A binder for this site on a PqqD family protein from an Alphaproteobacteria bacterium faces several kinds of chemistry at once. A strand presents backbone groups for hydrogen bonding, nonpolar side chains gather between that strand and a helix, and charged residues lie around the margin. The binder here is a nanobody (VHH).

Target sequence: MALLRRNPDMTVTTLEDGTFVVDPSTQAIFYLDTLAGGVWTALAEPMSAADLEALLLDAFPDRPRDTIIADLTALLRSMTERGLLLTSSD

Starting nanobody: QVQLVESGGGSVQAGGSLRLSCAASGSISFIKFMGWYRQAPGKQRELVAAISKGGRTNYADFVKGRFTISRDNAKNTVYLQMNSLKPEDTAVYYCKAISYEGRPFAEVEIYWGQGTQVTVSS

Predicted complex (target, then binder):
Amino acid sequence: MALLRRNPDMTVTTLEDGTFVVDPSTQAIFYLDTLAGGVWTALAEPMSAADLEALLLDAFPDRPRDTIIADLTALLRSMTERGLLLTSSD
Amino acid sequence: QVQLVESGGGSVQAGGSLRLSCAASGSISFIKFMGWYRQAPGKQRELVAAISKGGRTNYADFVKGRFTISRDNAKNTVYLQMNSLKPEDTAVYYCKAISYEGRPFAEVEIYWGQGTQVTVSS
């Protein structure tokens, strides 16, 4: 089972309107809203995509399940493609 | 693309006032913050003041009480009213805009103006 984790090279600043992640190698800056910021926070320790899904479904019981699952899937793909998240064997 | 044009810089005696303007044009719909930074010779660029689209302001500790940032949303222009100017305020002042879409994960775009010189004589 693959685990997702934060790229340790990234730096993070949390502001009133969201979380900002900086890639110091490219100077790219990424905005993370409350959902994406929550994923980043949860990945203080490596987690599988399935474990993240379960965590978010529990944390956001008022949001539609199918919406959470689709948003998380797209989010994890995008964050991994841009190098914010890394994958590894558990 | 966003273009930022500063104006209003110049020379003034210590204790005087200047008003800087920064007009934004181009793809401005996702601008979330605009603000002013300054850079004195041999120094790093530093925040002076910023204002959000909703009007919330943030000031560096060294300029609170003397400078006021404001925004005219109809003109997409921000202003920096600088009062009680000191020689240590001498610097090039740069306008900055921060733009990003309001989706869960988005790359932030940063835009800078060309800078306007402020010189304060003792």

All structures and binding effects here are model predictions, and experiments might show otherwise.

At the start, the nanobody makes most of its contacts through CDR3. Its P104, A106 and V108 form backbone hydrogen bonds with target D33, Y31 and I29, respectively. Binder F105 lies in a pocket of target F30, L32, L75, S78, M79, R82 and L84, and binder E107 forms a salt bridge with that arginine. Numbering runs sequentially along each chain and follows no antibody scheme.

## Trial 1: F33E/I98V

F33E/I98V seems to help predicted binding, and the variant becomes the current lead. In CDR1, binder F33 rests against target D17, whereas the new glutamate has no lasting contact. Binder position 98, in CDR3, has none before or after. The contacts do not explain the gain, and neither mutation can be credited alone.

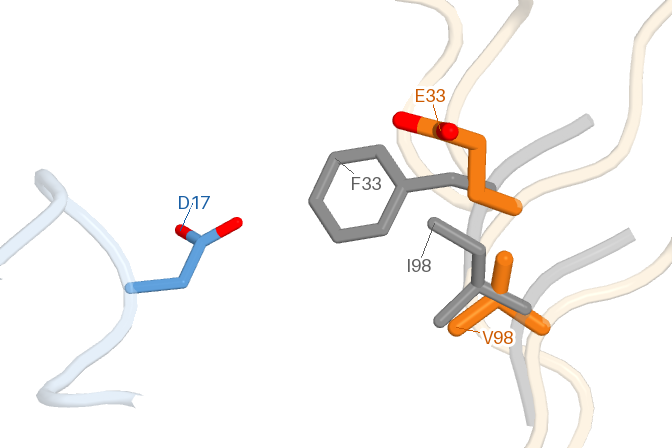
F33E/I98V near target D17, with old side chains in gray, new ones in orange and target residues in blue. In every panel, a dashed line is a polar contact in that particular model; the text follows the consensus of the predictions, so the two can differ.

## Trial 2: F105V/A106I/V108S

On this prediction, F105V/A106I/V108S would make binding far weaker. No reliable bound structure emerges. The mutations shrink the pocket residue, enlarge a strand-pairing alanine and replace the valine lying on target F20, I29, F30 and Y31 with a polar serine. Lost nonpolar contact is a plausible cause, though the effects cannot be separated.

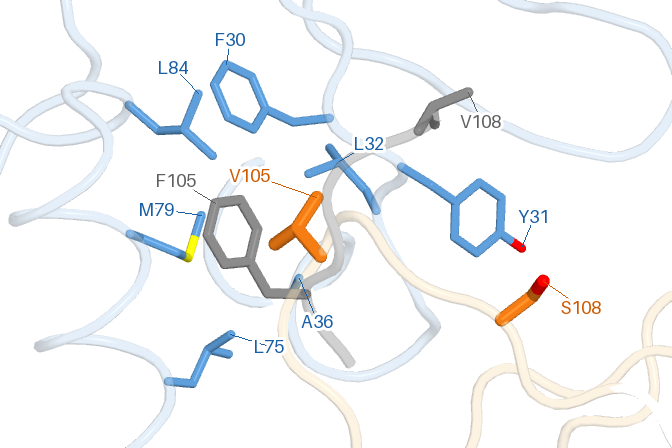
F105V and V108S with target F30, Y31, L32, L75, M79 and L84.

## Trial 3: Y100R/P104R/F105Y

Predicted affinity after Y100R/P104R/F105Y stands far below that of the current lead. Binder R100 gains a salt bridge to target D17 but gives up the tyrosine's contact with F20. Binder R104 pairs with target D33 and D71 while approaching the like charge of R63, and binder Y105 loses touch with target R82 and L84. The new ion pairs apparently cannot repay the combined costs.

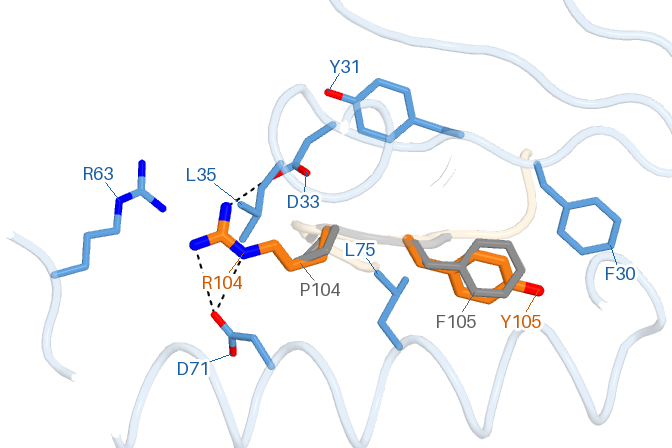
F105Y and P104R with target F30, D33, L35, R63, D71 and L75.

## Trial 4: A106P

A106P seems to hurt modelled binding severely, leaving no dependable placement on the target. Binder A106 pairs its backbone with that of target Y31. Proline has no amide hydrogen and restricts the backbone, so it probably disrupts the strand pairing.

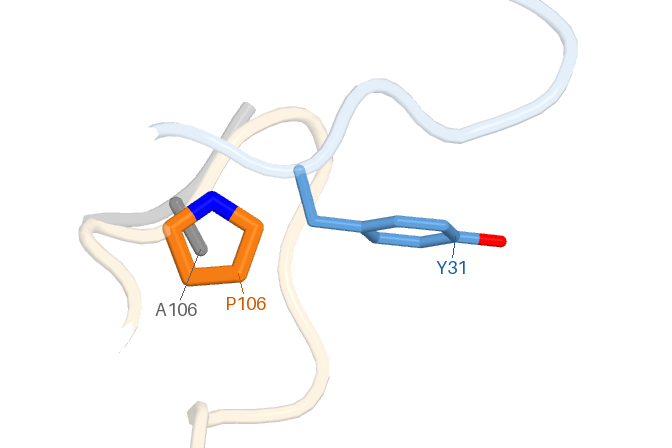
A106P beside target Y31.

## Trial 5: V108F

By this prediction, V108F would weaken binding greatly. Binder V108 hydrogen-bonds to the backbone of target I29 and nestles against F20, F30 and Y31. With phenylalanine the complex becomes uncertain, which suggests that the ring, although nonpolar, is too large for the space.

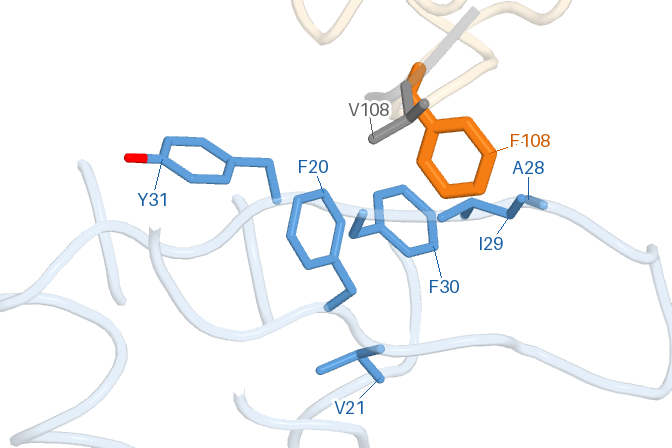
V108F laid onto the earlier design's pose, with target F20, I29, F30 and Y31.

## Trial 6: F105Y

Computed affinity after F105Y falls far below that of the current lead. The tyrosine stays in the pocket but loses contact with target L75. Its only addition is a hydroxyl, which may be hard to fit or costly to strip of water in such nonpolar surroundings.

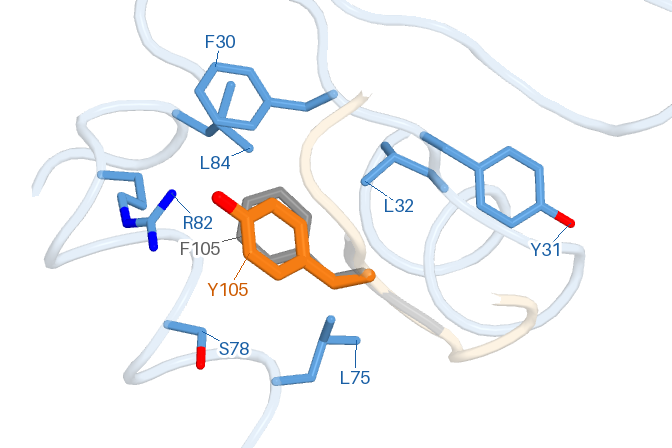
F105Y among target F30, L32, L75, S78, R82 and L84.

## Trial 7: Y100N/E101G

Y100N/E101G appears to hurt predicted binding. Binder Y100 spans target F20 and Y31, while asparagine reaches only Y31, and glycine removes the glancing contact of binder E101 with the same ring. Binder K32 and V98 now meet target Y31 and F20, respectively, but seem not to make up the loss.

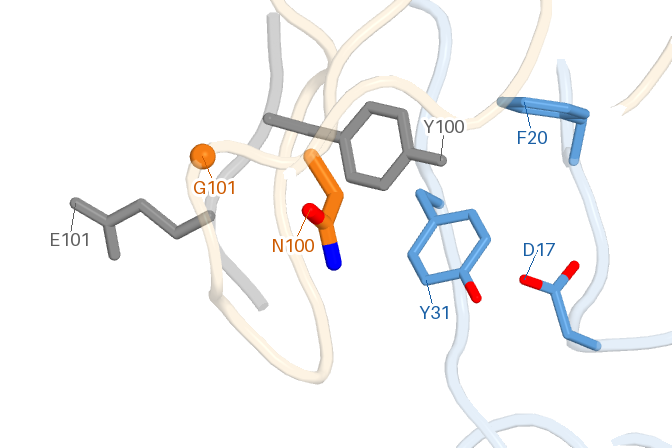
Y100N/E101G with target D17, F20 and Y31.

## Trial 8: Y100V/P104L

As modelled, Y100V/P104L would make binding weaker. Binder L104 keeps the backbone bond to target D33 and reaches D71, which also gains a salt bridge from binder R103. Valine, like asparagine before it, misses target F20. That shared loss hints that the tyrosine's reach matters, although neither trial isolates it.

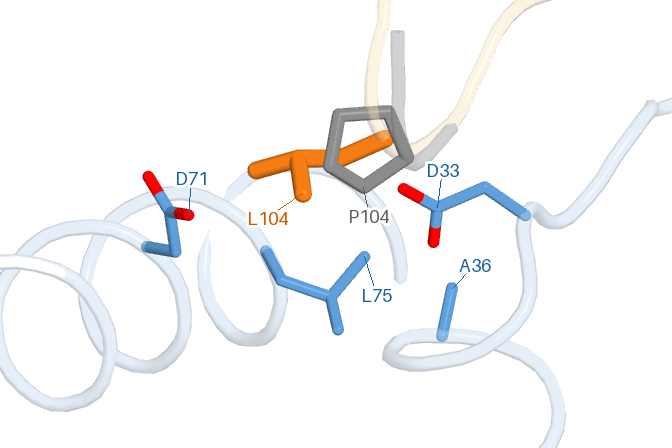
P104L with target D33, A36, D71 and L75.

## Trial 9: R103H

Expected affinity after R103H stands below that of the current lead. Both side chains only graze target Y31 and D33, but with histidine present, binder P104 no longer presses against D33. That loosening, or the reduced positive charge near an aspartate, may account for the decline.

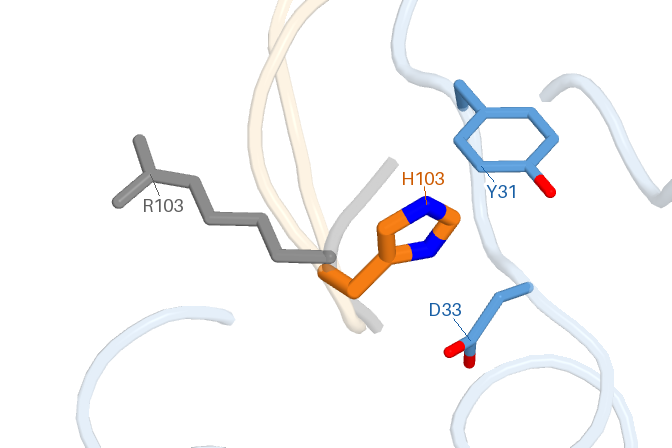
R103H beside target Y31 and D33.

## Trial 10: Y100N/R103H/F105I

Y100N/R103H/F105I seems to hurt computed binding badly, and the nanobody cannot be placed with confidence. The variant removes the rings that meet target F20 and the pocket, and includes a histidine already unfavorable alone. The isoleucine's own share is unknown.

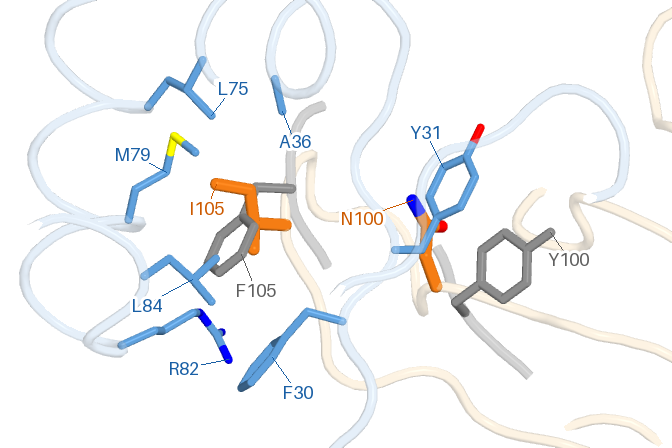
F105I and Y100N with target F30, Y31, L75, M79, R82 and L84.

## Trial 11: N58T/G102L/F105L

On this prediction, N58T/G102L/F105L would make binding stronger, and all three mutations enter the current lead. Binder L102 lays a nonpolar side chain on target Y31, where glycine has no stable contact. Binder L105 retains target F30, L32, S78, M79 and L84 while releasing L75 and R82. Position 58, in CDR2, makes no persistent contact either way. Added cover for Y31 and an easier pocket fit are both plausible contributions.

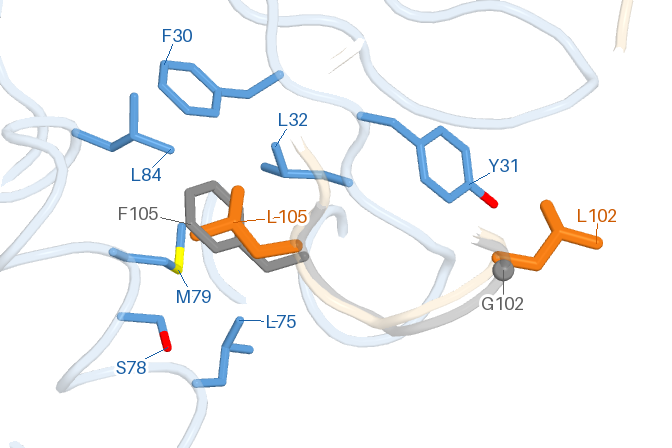
F105L and G102L with target F30, Y31, L32, S78, M79 and L84.

## Trial 12: P104T/E107Y/V108W

Predicted affinity after P104T/E107Y/V108W lies far below that of the current lead, with no trustworthy complex to inspect. The mutations replace the proline resting on target D33 and remove the charge that pairs with R82. Tryptophan at binder position 108 may also crowd the strand, as suspected for phenylalanine.

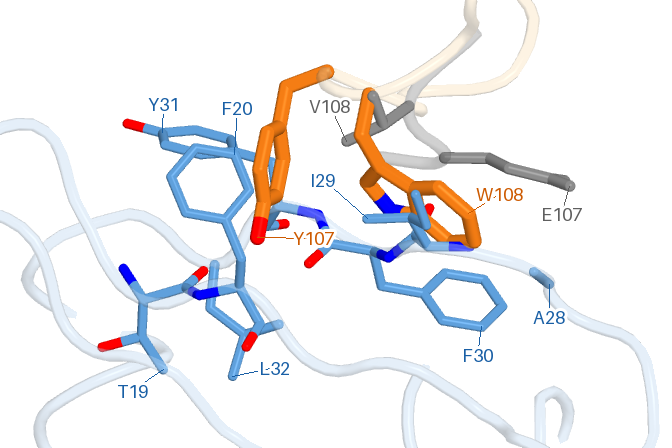
V108W and E107Y laid onto the earlier design's pose, with target F20, I29, F30 and Y31.

## Trial 13: I28T/L105I/A106S

I28T/L105I/A106S seems not to matter for predicted binding, so the current lead stays. Binder S106 preserves the backbone bond to target Y31. Binder I105 keeps target F30, L32 and M79 and trades S78 and L84 for R82, which loses its salt bridge to binder E107. Binder position 28 has no settled contact in either form. In this combination, both isoleucine and the missing ion pair appear tolerable.

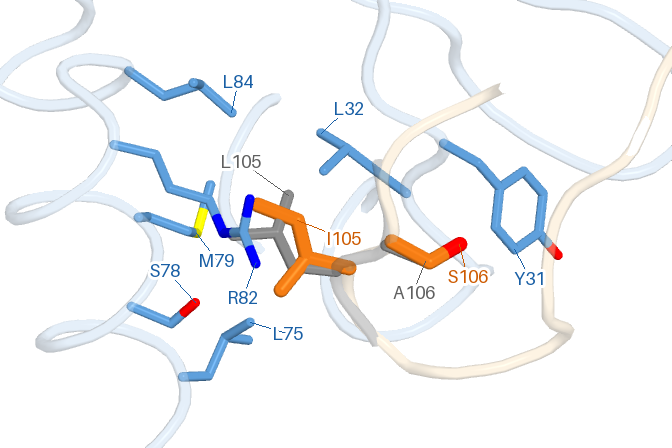
L105I and A106S with target Y31, L32, S78, M79, R82 and L84.

## Trial 14: K32Q

According to the model, K32Q would strengthen binding, and it joins the current lead. Neither residue at this CDR1 position holds a contact with the target, but binder R56 gains a salt bridge to target D17. The benefit is presumably indirect, perhaps through local charge or loop position.

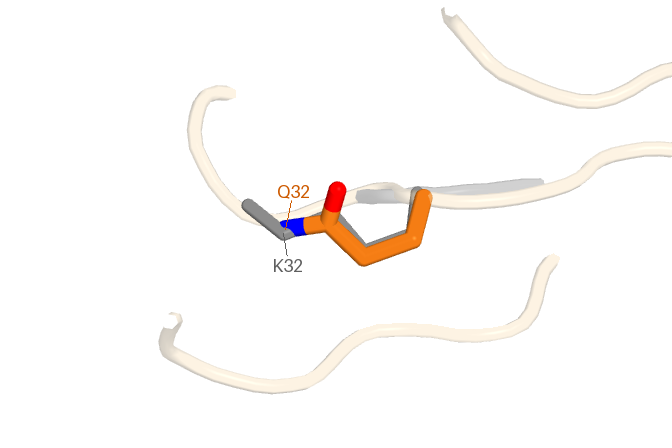
K32Q, with no target residue close enough to be drawn.

## Trial 15: R56P

Modelled affinity after R56P stands about level with that of the current lead, which keeps its arginine. Proline at this CDR2 position abolishes the salt bridge to target D17 and supplies no replacement. The bridge therefore seems to contribute little, making it a doubtful explanation for the gain from K32Q.

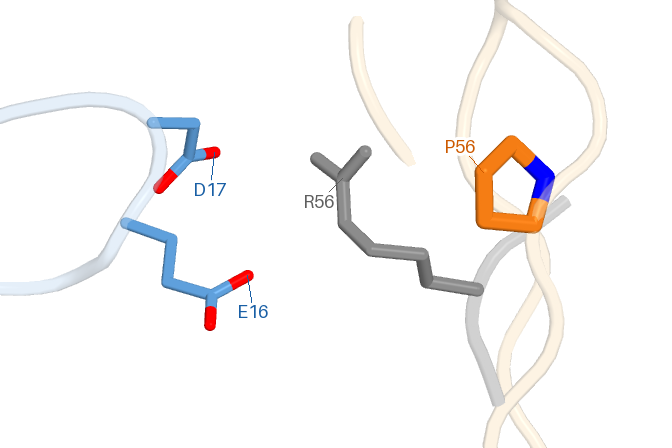
R56P near target E16 and D17.

## Trial 16: L105F

L105F seems to hurt predicted binding sharply. The restored ring regains target L75 and R82, and the residue adds a backbone bond to Y31, but it leaves F30 and S78. Its neighbors suffer too: binder P104 loses its backbone bond to target D33, binder E107 its bridge to target R82, and binder V108 its contact with target Y31. In this background, leucine apparently fills the pocket with less disturbance to the loop.

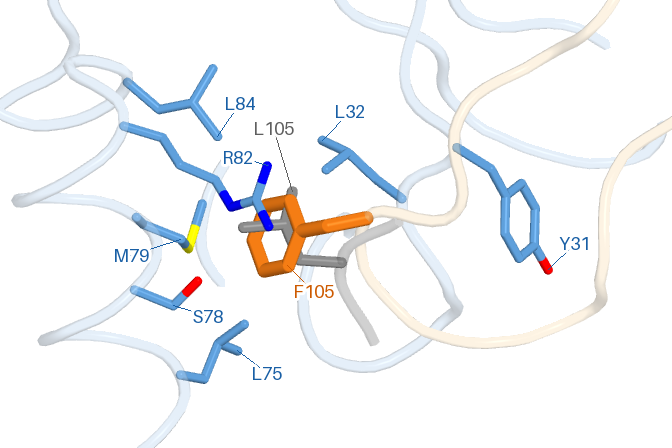
L105F among target Y31, L32, L75, M79, R82 and L84.

## Trial 17: R103L/L105T

On this calculation, R103L/L105T would make binding much weaker. No convincing bound arrangement remains. Threonine offers the nonpolar pocket a shorter side chain with a hydroxyl, and leucine removes the positive charge near target D33. Either could contribute.

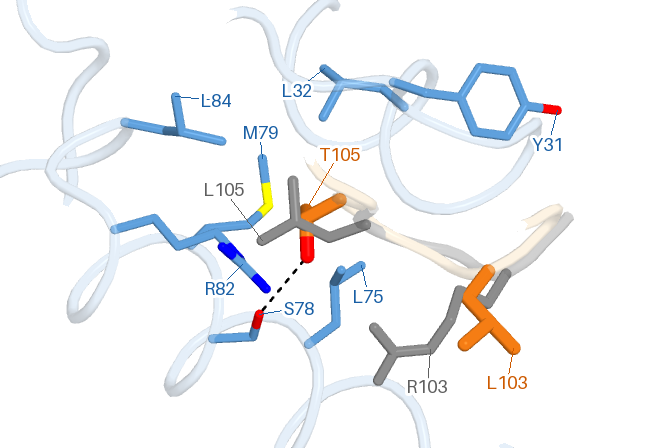
L105T and R103L with target Y31, L32, S78, M79 and L84.

## Trial 18: R56M/Y100L/L102I

Computed affinity after R56M/Y100L/L102I stands far below that of the current lead, and the bound geometry is unresolved. Because binder R56 seems dispensable, suspicion falls on the replacement of Y100 and L102, which together cover target F20 and Y31. Neither change is tested alone.

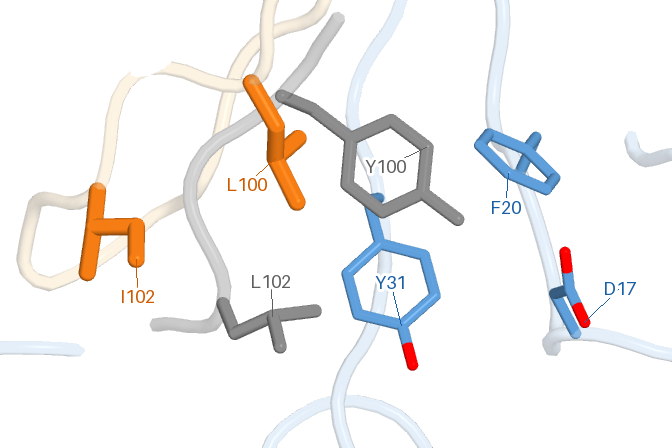
Y100L and L102I with target D17, F20 and Y31.

## What the target wants

The best design overall comes from trial 14 and carries K32Q/F33E/N58T/I98V/G102L/F105L. It is predicted to bind far better than the starting nanobody, with a confidently modelled interface.

Final nanobody: QVQLVESGGGSVQAGGSLRLSCAASGSISFIQEMGWYRQAPGKQRELVAAISKGGRTTYADFVKGRFTISRDNAKNTVYLQMNSLKPEDTAVYYCKAVSYELRPLAEVEIYWGQGTQVTVSS

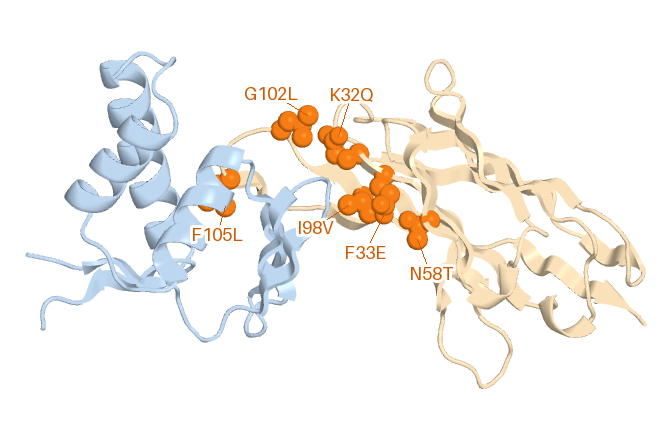
The final complex, with the target in pale blue, the binder in pale orange and side chains that differ from the start as orange spheres.

The predictions favor a CDR3 whose backbone at positions 104, 106 and 108 pairs with target D33, Y31 and I29. Along this stretch they favor a small residue at 106, a compact valine at 108 and leucine at 105 for the pocket, with isoleucine tolerated in one combination. Binder Y100 and L102 appear to suit the aromatic surface of target F20 and Y31, although that evidence comes from combined mutations. On the binder's periphery, arginine is preferred to histidine at 103, and glutamine to lysine at 32.

The predictions disfavor proline at 106, large rings at 108 and aromatic or hydroxyl-bearing side chains at 105. Salt bridges at the margin can be gained without net benefit or lost without evident cost, so the favored designs put backbone pairing and well-sized nonpolar side chains first.